Researcher: The surface this nanobody covers is a largely helical, hydrophobic face of a bacterial recombinase family protein, with a short strand alongside.

The target sequence is: MTRDQMKRVLGYVRVSTTEQGDSGAGLEAQRRAIQQRAAERGWQIVAIRQDIGSGRTLNGRHALKQALSELKAHGADGLVVAKLDRLSRSIHDFSGLLEMSRKQGWALVALDFDLDTSTPAGELVANVMASVAQWERRIIGQRTKEGLAVKRAQGVRLGRPRTVPPELEHRIIQRRRAGSSFAAIAAELTTDGIPTPMGGSAWSWATVQRVVRRHLSETVRRR

The starting nanobody is: QVQLVESGGGLVQPGGSLRLSCAASGITSSFFLTGWYRQAPGKQRELVARSFGGILTSYADSVKGRFTISRDNDKSTVYLQMNSLKPEDTAVYYCNIMWVLPDGSGVGNSWGQGTQVTVSS

Co-folded model of the target and the binder:
């Protein structure tokens, strides 16, 4: 049985009117970068869409809109850009594109940043970006280094069993029941500055998974 | 394991400049989100500047045009160039980075200890 799959991708390239007037090399360099990466990864390029000279608003990005429509209709598995700044004007806009790609089930790939949301690392980056947007709408002064240090000193000692506080466990379980992946929950906890059971600053999806599995095991046993 | 060390703070007159540095050590993978925050006495910590991948940036309205976030070519040091400093910029400045764990299993979130910036005549 042949299992080789070529990831089908749409490329997107853009130059401003000024860049176009200086030379066409910018468009060609972007196309070449997309083609080279596609050859390296075995991706089939469905098309490379192009916008010129309208970079002040999304109104002038007809080719990008077309590409996004094709992705929504499952015409390709991902969108590839040579340079991230050709796709997004801001962190806010970029986070919106990441959320769109997640909901619609296609990957976003930015070559200059080495981002590919179809990979575990890229998915984690996307999840963090979504959490950061939510977090920034809230004032963040509540999670200081002093507060975290005090909680670690109270809750974790060398050699003791590592347990999750009941409120945190409940939060994790509620997010899991609501459909969040282990990776999404890990990104949220890390962004919020919540220490891991071992006292670290970085949550892994495996750590979240262990909390969920232990909770389910304990719930069954108590019945 | 990841440590952040801020430097470059100090006392400066209004209108002066400072360049804050945040050196990261212990990182074995690239970091993707960097930021500078500040906290004045009696106030909540607030975002000053943020950068995604060294490419996309955002700034608090109070510092736009005066402050610039950047990082060096090897991406191990994050900077905040502060120009046209005002007394209201007086605060402890904190560096923040988020980075991908070496095995790709999660994301780290690290903070520096802070560096004092004082703007007074």
């Amino acid at each position: 049985m042949t299992r080789d799959q070529m990831k089908r991708v749409l490329g997107y390239v853009r130059v401003s009117t000024t860049e176009q007037g200086d030379s066409g090399a910018g468009l060609e360099a972007q196309r070449r970068a997309i083609q080279q990466r596609a050859a390296e990864r075995g991706w089939q390029i469905v098309a490379i869409r192009q916008d010129i000279g309208s970079g002040r608003t999304l109104n002038g990005r007809h080719a990008l809109k077309q590409a996004l429509s094709e992705l929504k209709a499952h015409g390709a598995d991902g969108l590839v850009v040579a340079k991230l700044d050709r796709l997004s004007r801001s962190i806010h806009d970029f986070s919106g594109l990441l959320e769109m790609s997640r909901k619609q089930g296609w990957a976003l790939v930015a070559l200059d940043f080495d981002l590919d949301t179809s990979t575990p690392a890229g998915e984690l980056v996307a999840n963090v970006m979504a959490s950061v947007a939510q977090w920034e709408r809230r004032i963040i002064g509540q999670r200081t280094k002093e507060g975290l240090a005090v909680k670690r000193a109270q809750g974790v000692r060398l050699g003791r069993p590592r347990t999750v506080p009941p409120e945190l466990e409940h939060r994790i379980i509620q997010r899991r029941r609501a459909g969040s992946s282990f990776a999404a929950i890990a990104a949220e906890l890390t962004t919020d500055g919540i220490p891991t059971p071992m006292g670290g600053s970085a949550w892994s999806w495996a750590t979240v998974q262990r909390v969920v599995r232990r909770h389910l095991s304990e719930t069954v046993r108590r019945r | 394991q990841v440590q952040l060390v801020e430097s470059g703070g100090g006392l400066v007159q209004p209108g002066g400049s400072l360049r804050l540095s945040c050196a990261a050590s212990g990182i074995t993978s690239s970091f993707f989100l960097t930021g500078w925050y500040r906290q004045a006495p009696g106030k909540q910590r607030e975002l000053v500047a943020r950068s995604f991948g060294g490419i996309l940036t955002s700034y608090a309205d109070s510092v736009k045009g005066r402050f610039t976030i950047s990082r060096d070519n090897d991406k191990s040091t994050v900077y905040l160039q502060m120009n046209s400093l005002k007394p209201e910029d007086t605060a402890v400045y904190y560096c923040n980075i988020m980075w991908v764990l070496p095995d790709g299993s999660g994301v780290g979130n690290s903070w520096g200890q802070g560096t004092q910036v004082t703007v007074s005549s």

Modeller: Every structure and binding outcome here is computed, not measured. Numbering is sequential along each chain, with no antibody scheme. Each variant is compared with the reference, the best design so far, and all swaps are in the binder.

Researcher: What does F52Q do in CDR2?

Modeller: Predicted binding is reduced. F52 lies against target L84, I91, F94, F113, V125 and M129, while the glutamine variant cannot be placed reliably. A polar amide probably suits this greasy patch poorly.

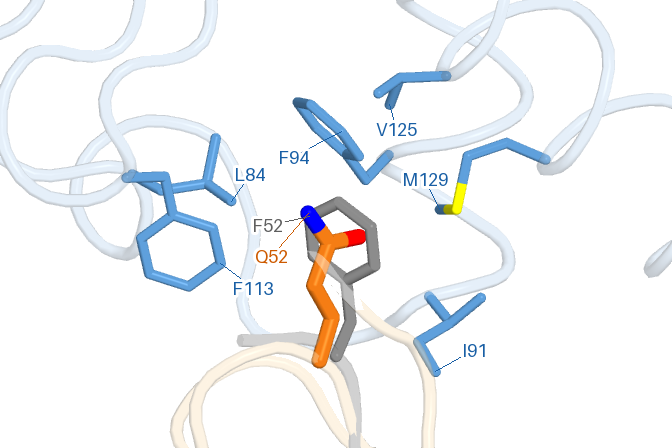
F52Q among target L84, I91, F94 and M129, with the old side chain gray, the new one orange and target residues blue. Throughout, dashed lines are the polar contacts of just the one model drawn; the discussion ignores those that don't recur across predictions.

Researcher: And G106L, in CDR3?

Modeller: It is predicted to be very harmful. G106 only grazes target L124, W203 and S204, and with leucine no dependable complex emerges. There may be no room for a side chain, or the loop may need glycine's flexibility.

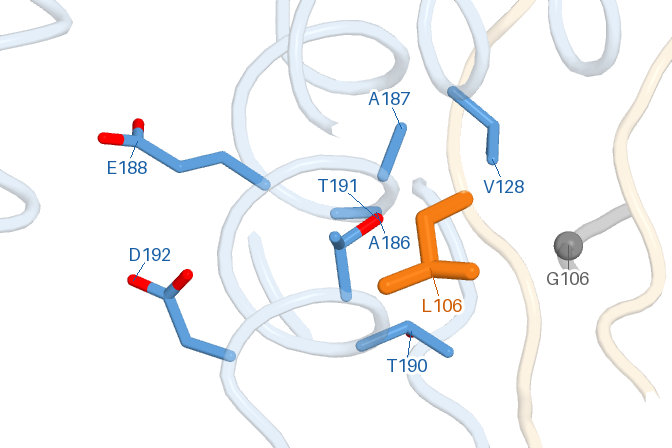
G106L laid onto the reference pose, near target V128, A187, T190 and T191.

Researcher: How about V107F, next door?

Modeller: Predicted binding is greatly reduced. V107 rests on target L124 and V128, and its backbone hydrogen-bonds to T190. The variant's placement is uncertain, but the ring is plausibly too bulky.

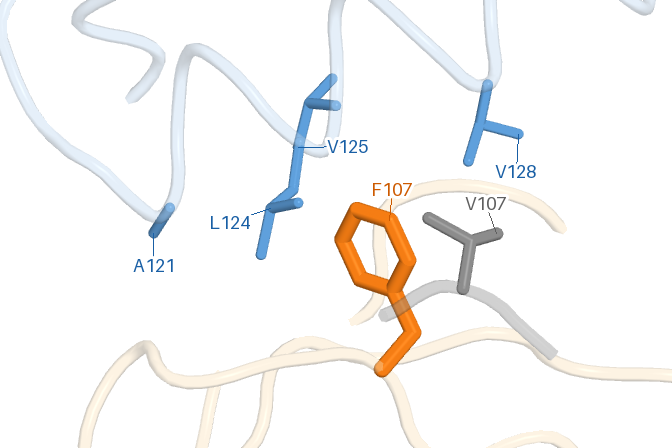
V107F with target A121, L124, V125 and V128.

Researcher: What happens with F52E+S58A in CDR2?

Modeller: The pair is predicted to be harmful, and yields no trustworthy pose. Putting a charge into the hydrophobic site of F52 is the likelier cause, since S58 only brushes target I91, but the swaps are not separated.

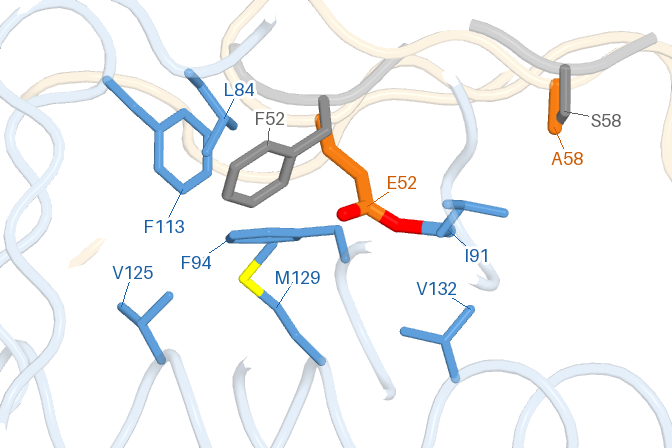
F52E+S58A with target L84, I91, F94 and M129.

Researcher: And I55F+V100L, spanning CDR2 and CDR3?

Modeller: Predicted binding is essentially unchanged. Binder position 55 trades target F113 for D85, while L100 settles against target A121 and V125, which valine hardly reaches. The effects may be small or may cancel. Neither swap is kept.

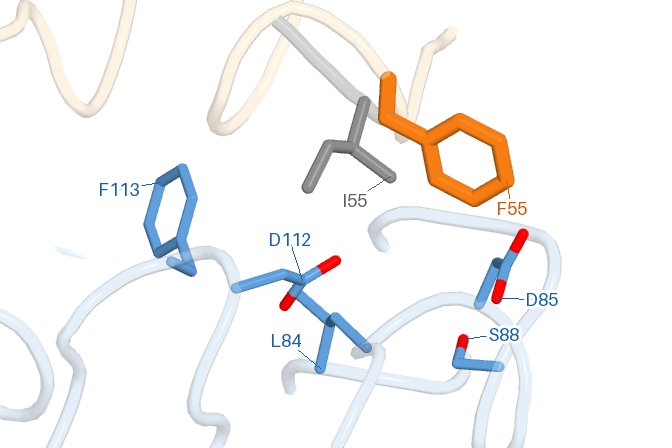
I55F with target L84, D85 and F113.

Researcher: What about L33P in CDR1?

Modeller: This reduces predicted binding. L33 has only glancing contact with target M129 and V132, yet the proline variant finds no convincing fit. Proline restricts the backbone and lacks an amide hydrogen, so it may distort the binder locally.

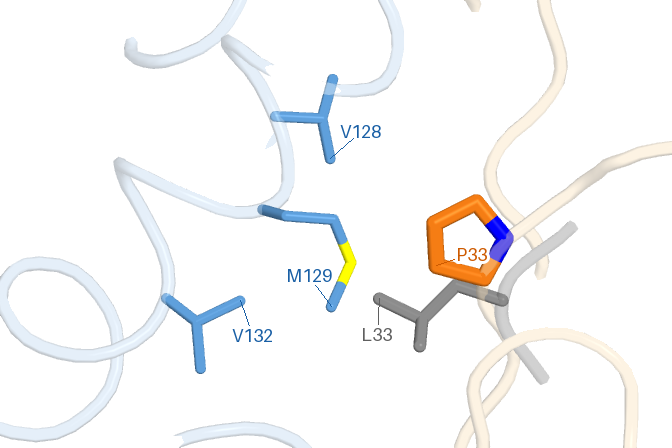
L33P with target V128, M129 and V132.

Researcher: How does F52D+N109T fare?

Modeller: Predicted binding is sharply reduced, with no reliable arrangement of the chains. Aspartate replaces the ring at 52 with a short, charged group, and threonine replaces a CDR3 asparagine that hydrogen-bonds to the backbone of target T190. Either could contribute, though all three polar replacements of F52 are consistent with a need for hydrophobic packing.

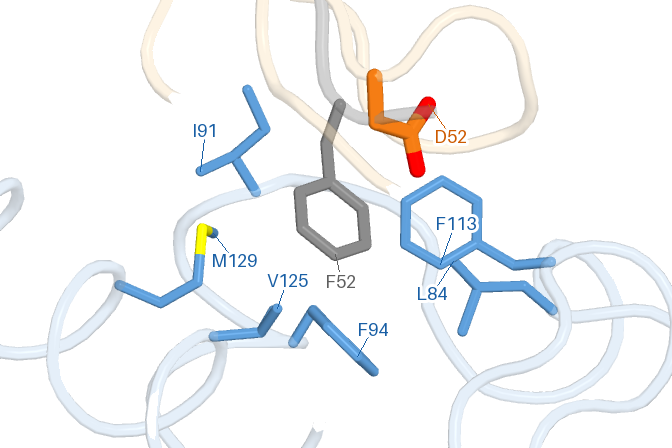
F52D laid onto the reference pose, among target L84, I91, F94 and M129.

Researcher: What does S58L do alone?

Modeller: It is predicted to be harmless, without a clear gain. Like serine, leucine merely skims target I91. Binder M98 and W111 pick up contacts with target W135 and I139 respectively, but the starting design remains the reference.

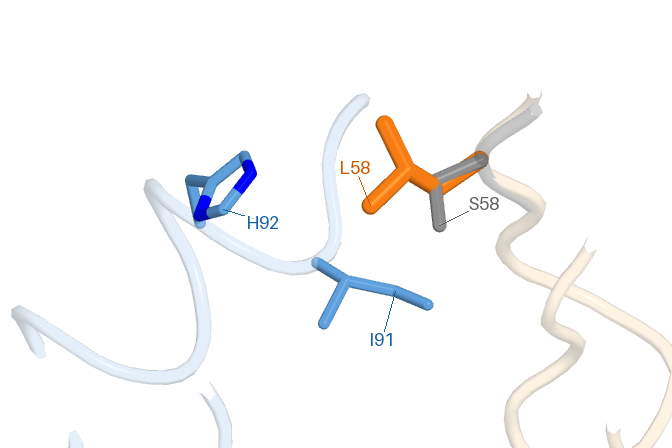
S58L with target I91 and H92.

Researcher: And G53M+S58D, both in CDR2?

Modeller: Predicted binding is improved, so this becomes the reference. M53 leans on target F113, which glycine scarcely reaches, and D58 meets target I91 and hydrogen-bonds to its backbone. Binder F32 also gains target M129, while binder N96 and M98 gain W135. Closer contact at both sites may help, but neither swap can be credited alone.

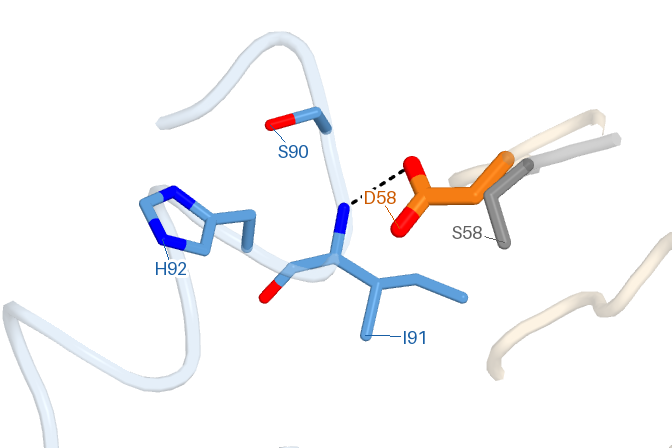
S58D with target S90, I91 and H92.

Researcher: What about V100T in CDR3?

Modeller: It is predicted to be helpful, and is carried forward. Valine lightly touches target A121 and V125, and the similarly shaped but more polar threonine brushes only V125. Binder W99 gains contact with target A202, perhaps through a loop adjustment. The contacts at 100 itself do not explain the gain.

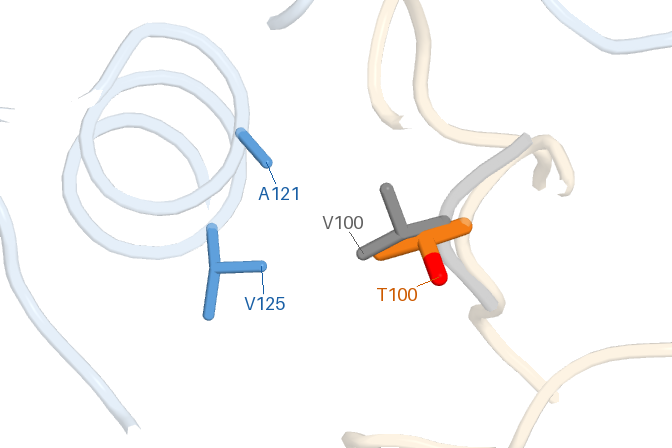
V100T with target A121 and V125.

Researcher: And M98F, in the same loop?

Modeller: Predicted binding is greatly improved, making this the reference. Both side chains lie against target V128, W135 and T191, so the rigid ring probably fills the same space better, with W135 as an aromatic partner. The gain comes despite binder R50 losing target V132, binder F52 losing F113, and binder N109 losing its hydrogen bond to T190.

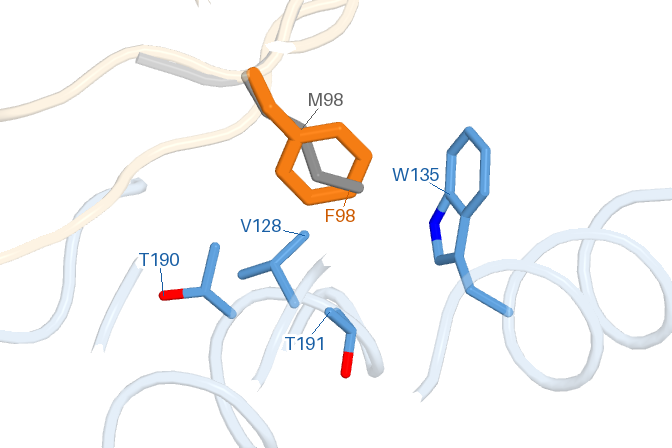
M98F with target V128, W135, T190 and T191.

Researcher: What does F98Y do from there?

Modeller: It reduces predicted binding, so F98 stays. Tyrosine keeps target V128 and T191 but exchanges W135 for V132 and T190. Binder N109 gains hydrogen bonds to the target backbone at T190 and T191, while binder F32, Y37 and L47 lose target M129, I139 and E136 respectively. Accommodating the hydroxyl may shift the binder away from better packing.

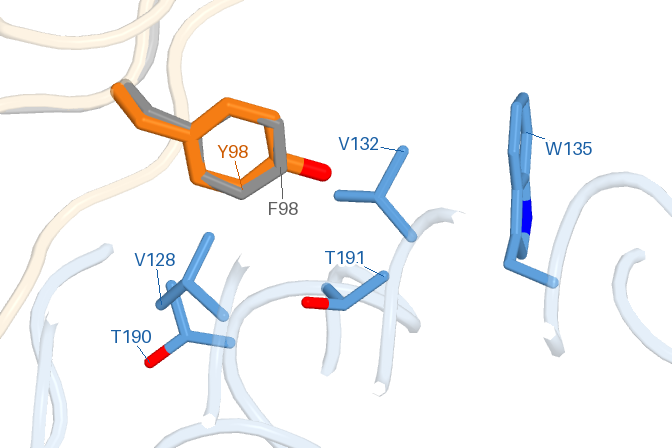
F98Y with target V128, V132, W135 and T191.

Researcher: How about V107L?

Modeller: That swap is predicted to be harmful, and is dropped. Leucine keeps the packing against target L124 and T190 and the backbone pairing with W203. It adds V128 and A187, but loses the backbone hydrogen bond to T190. Together with V107F, this suggests that extra bulk here displaces the loop.

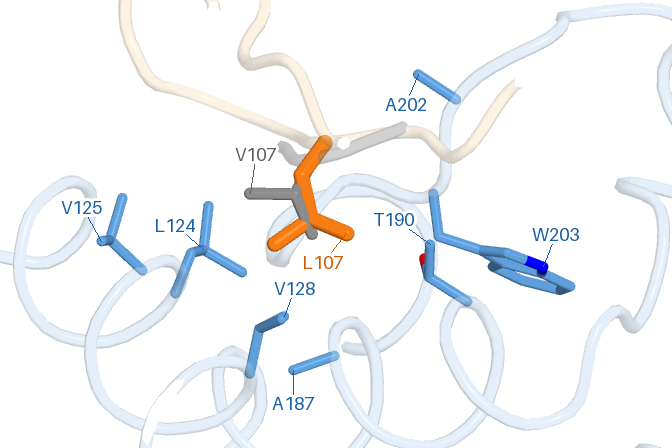
V107L with target L124, V128, A187, T190 and W203.

Researcher: And R50I in CDR2?

Modeller: Predicted binding is strongly reduced. Isoleucine still contacts target I91 but cannot form arginine's salt bridge with E136. Binder F98 gains target V132, while binder F32, Y37 and N96 lose M129, I139 and W135 respectively. The charge pair probably helps position this whole side of the interface.

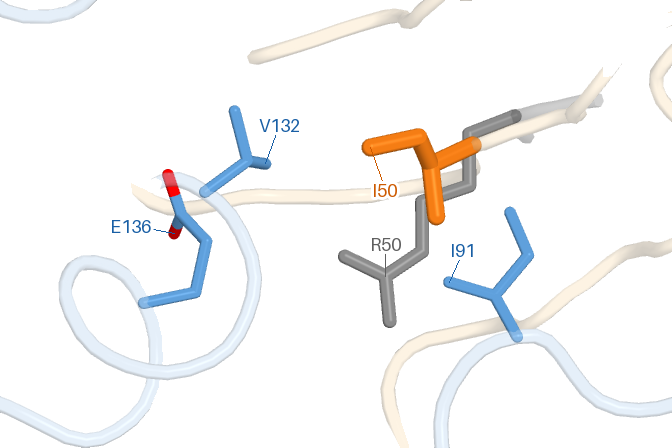
R50I with target I91, V132 and E136.

Researcher: Which design is best overall?

Modeller: The one carrying G53M+S58D+M98F+V100T. Its predicted binding is greatly improved over the start, and its interface is modelled with confidence.

Its sequence is: QVQLVESGGGLVQPGGSLRLSCAASGITSSFFLTGWYRQAPGKQRELVARSFMGILTDYADSVKGRFTISRDNDKSTVYLQMNSLKPEDTAVYYCNIFWTLPDGSGVGNSWGQGTQVTVSS

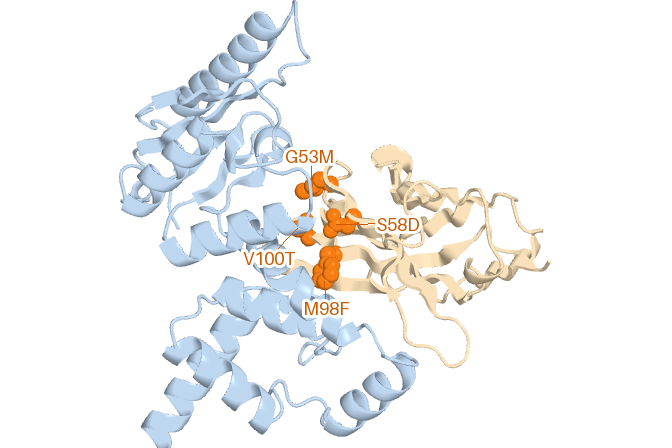
The final complex, with the target pale blue, the binder pale orange and side chains that differ from the start as orange spheres.

Researcher: So what does this target want from a binder?

Modeller: The predictions favor hydrophobic rings against the helices: binder F52 on target L84, I91, F94, V125 and M129, and binder F98 on target V128, W135 and T191. They also favor arginine at binder position 50, paired with target E136. In CDR3 they prefer compact G106 and V107, in the stretch where binder S105 and V107 make backbone hydrogen bonds with target W205 and W203. Binder M53 and D58 are favored as a pair, and so is threonine at 100, for less clear reasons.

In the binder, they argue against polar or charged residues at 52, proline at 33, a hydroxyl on the ring at 98, extra bulk at 106 or 107, and giving up the salt bridge at 50.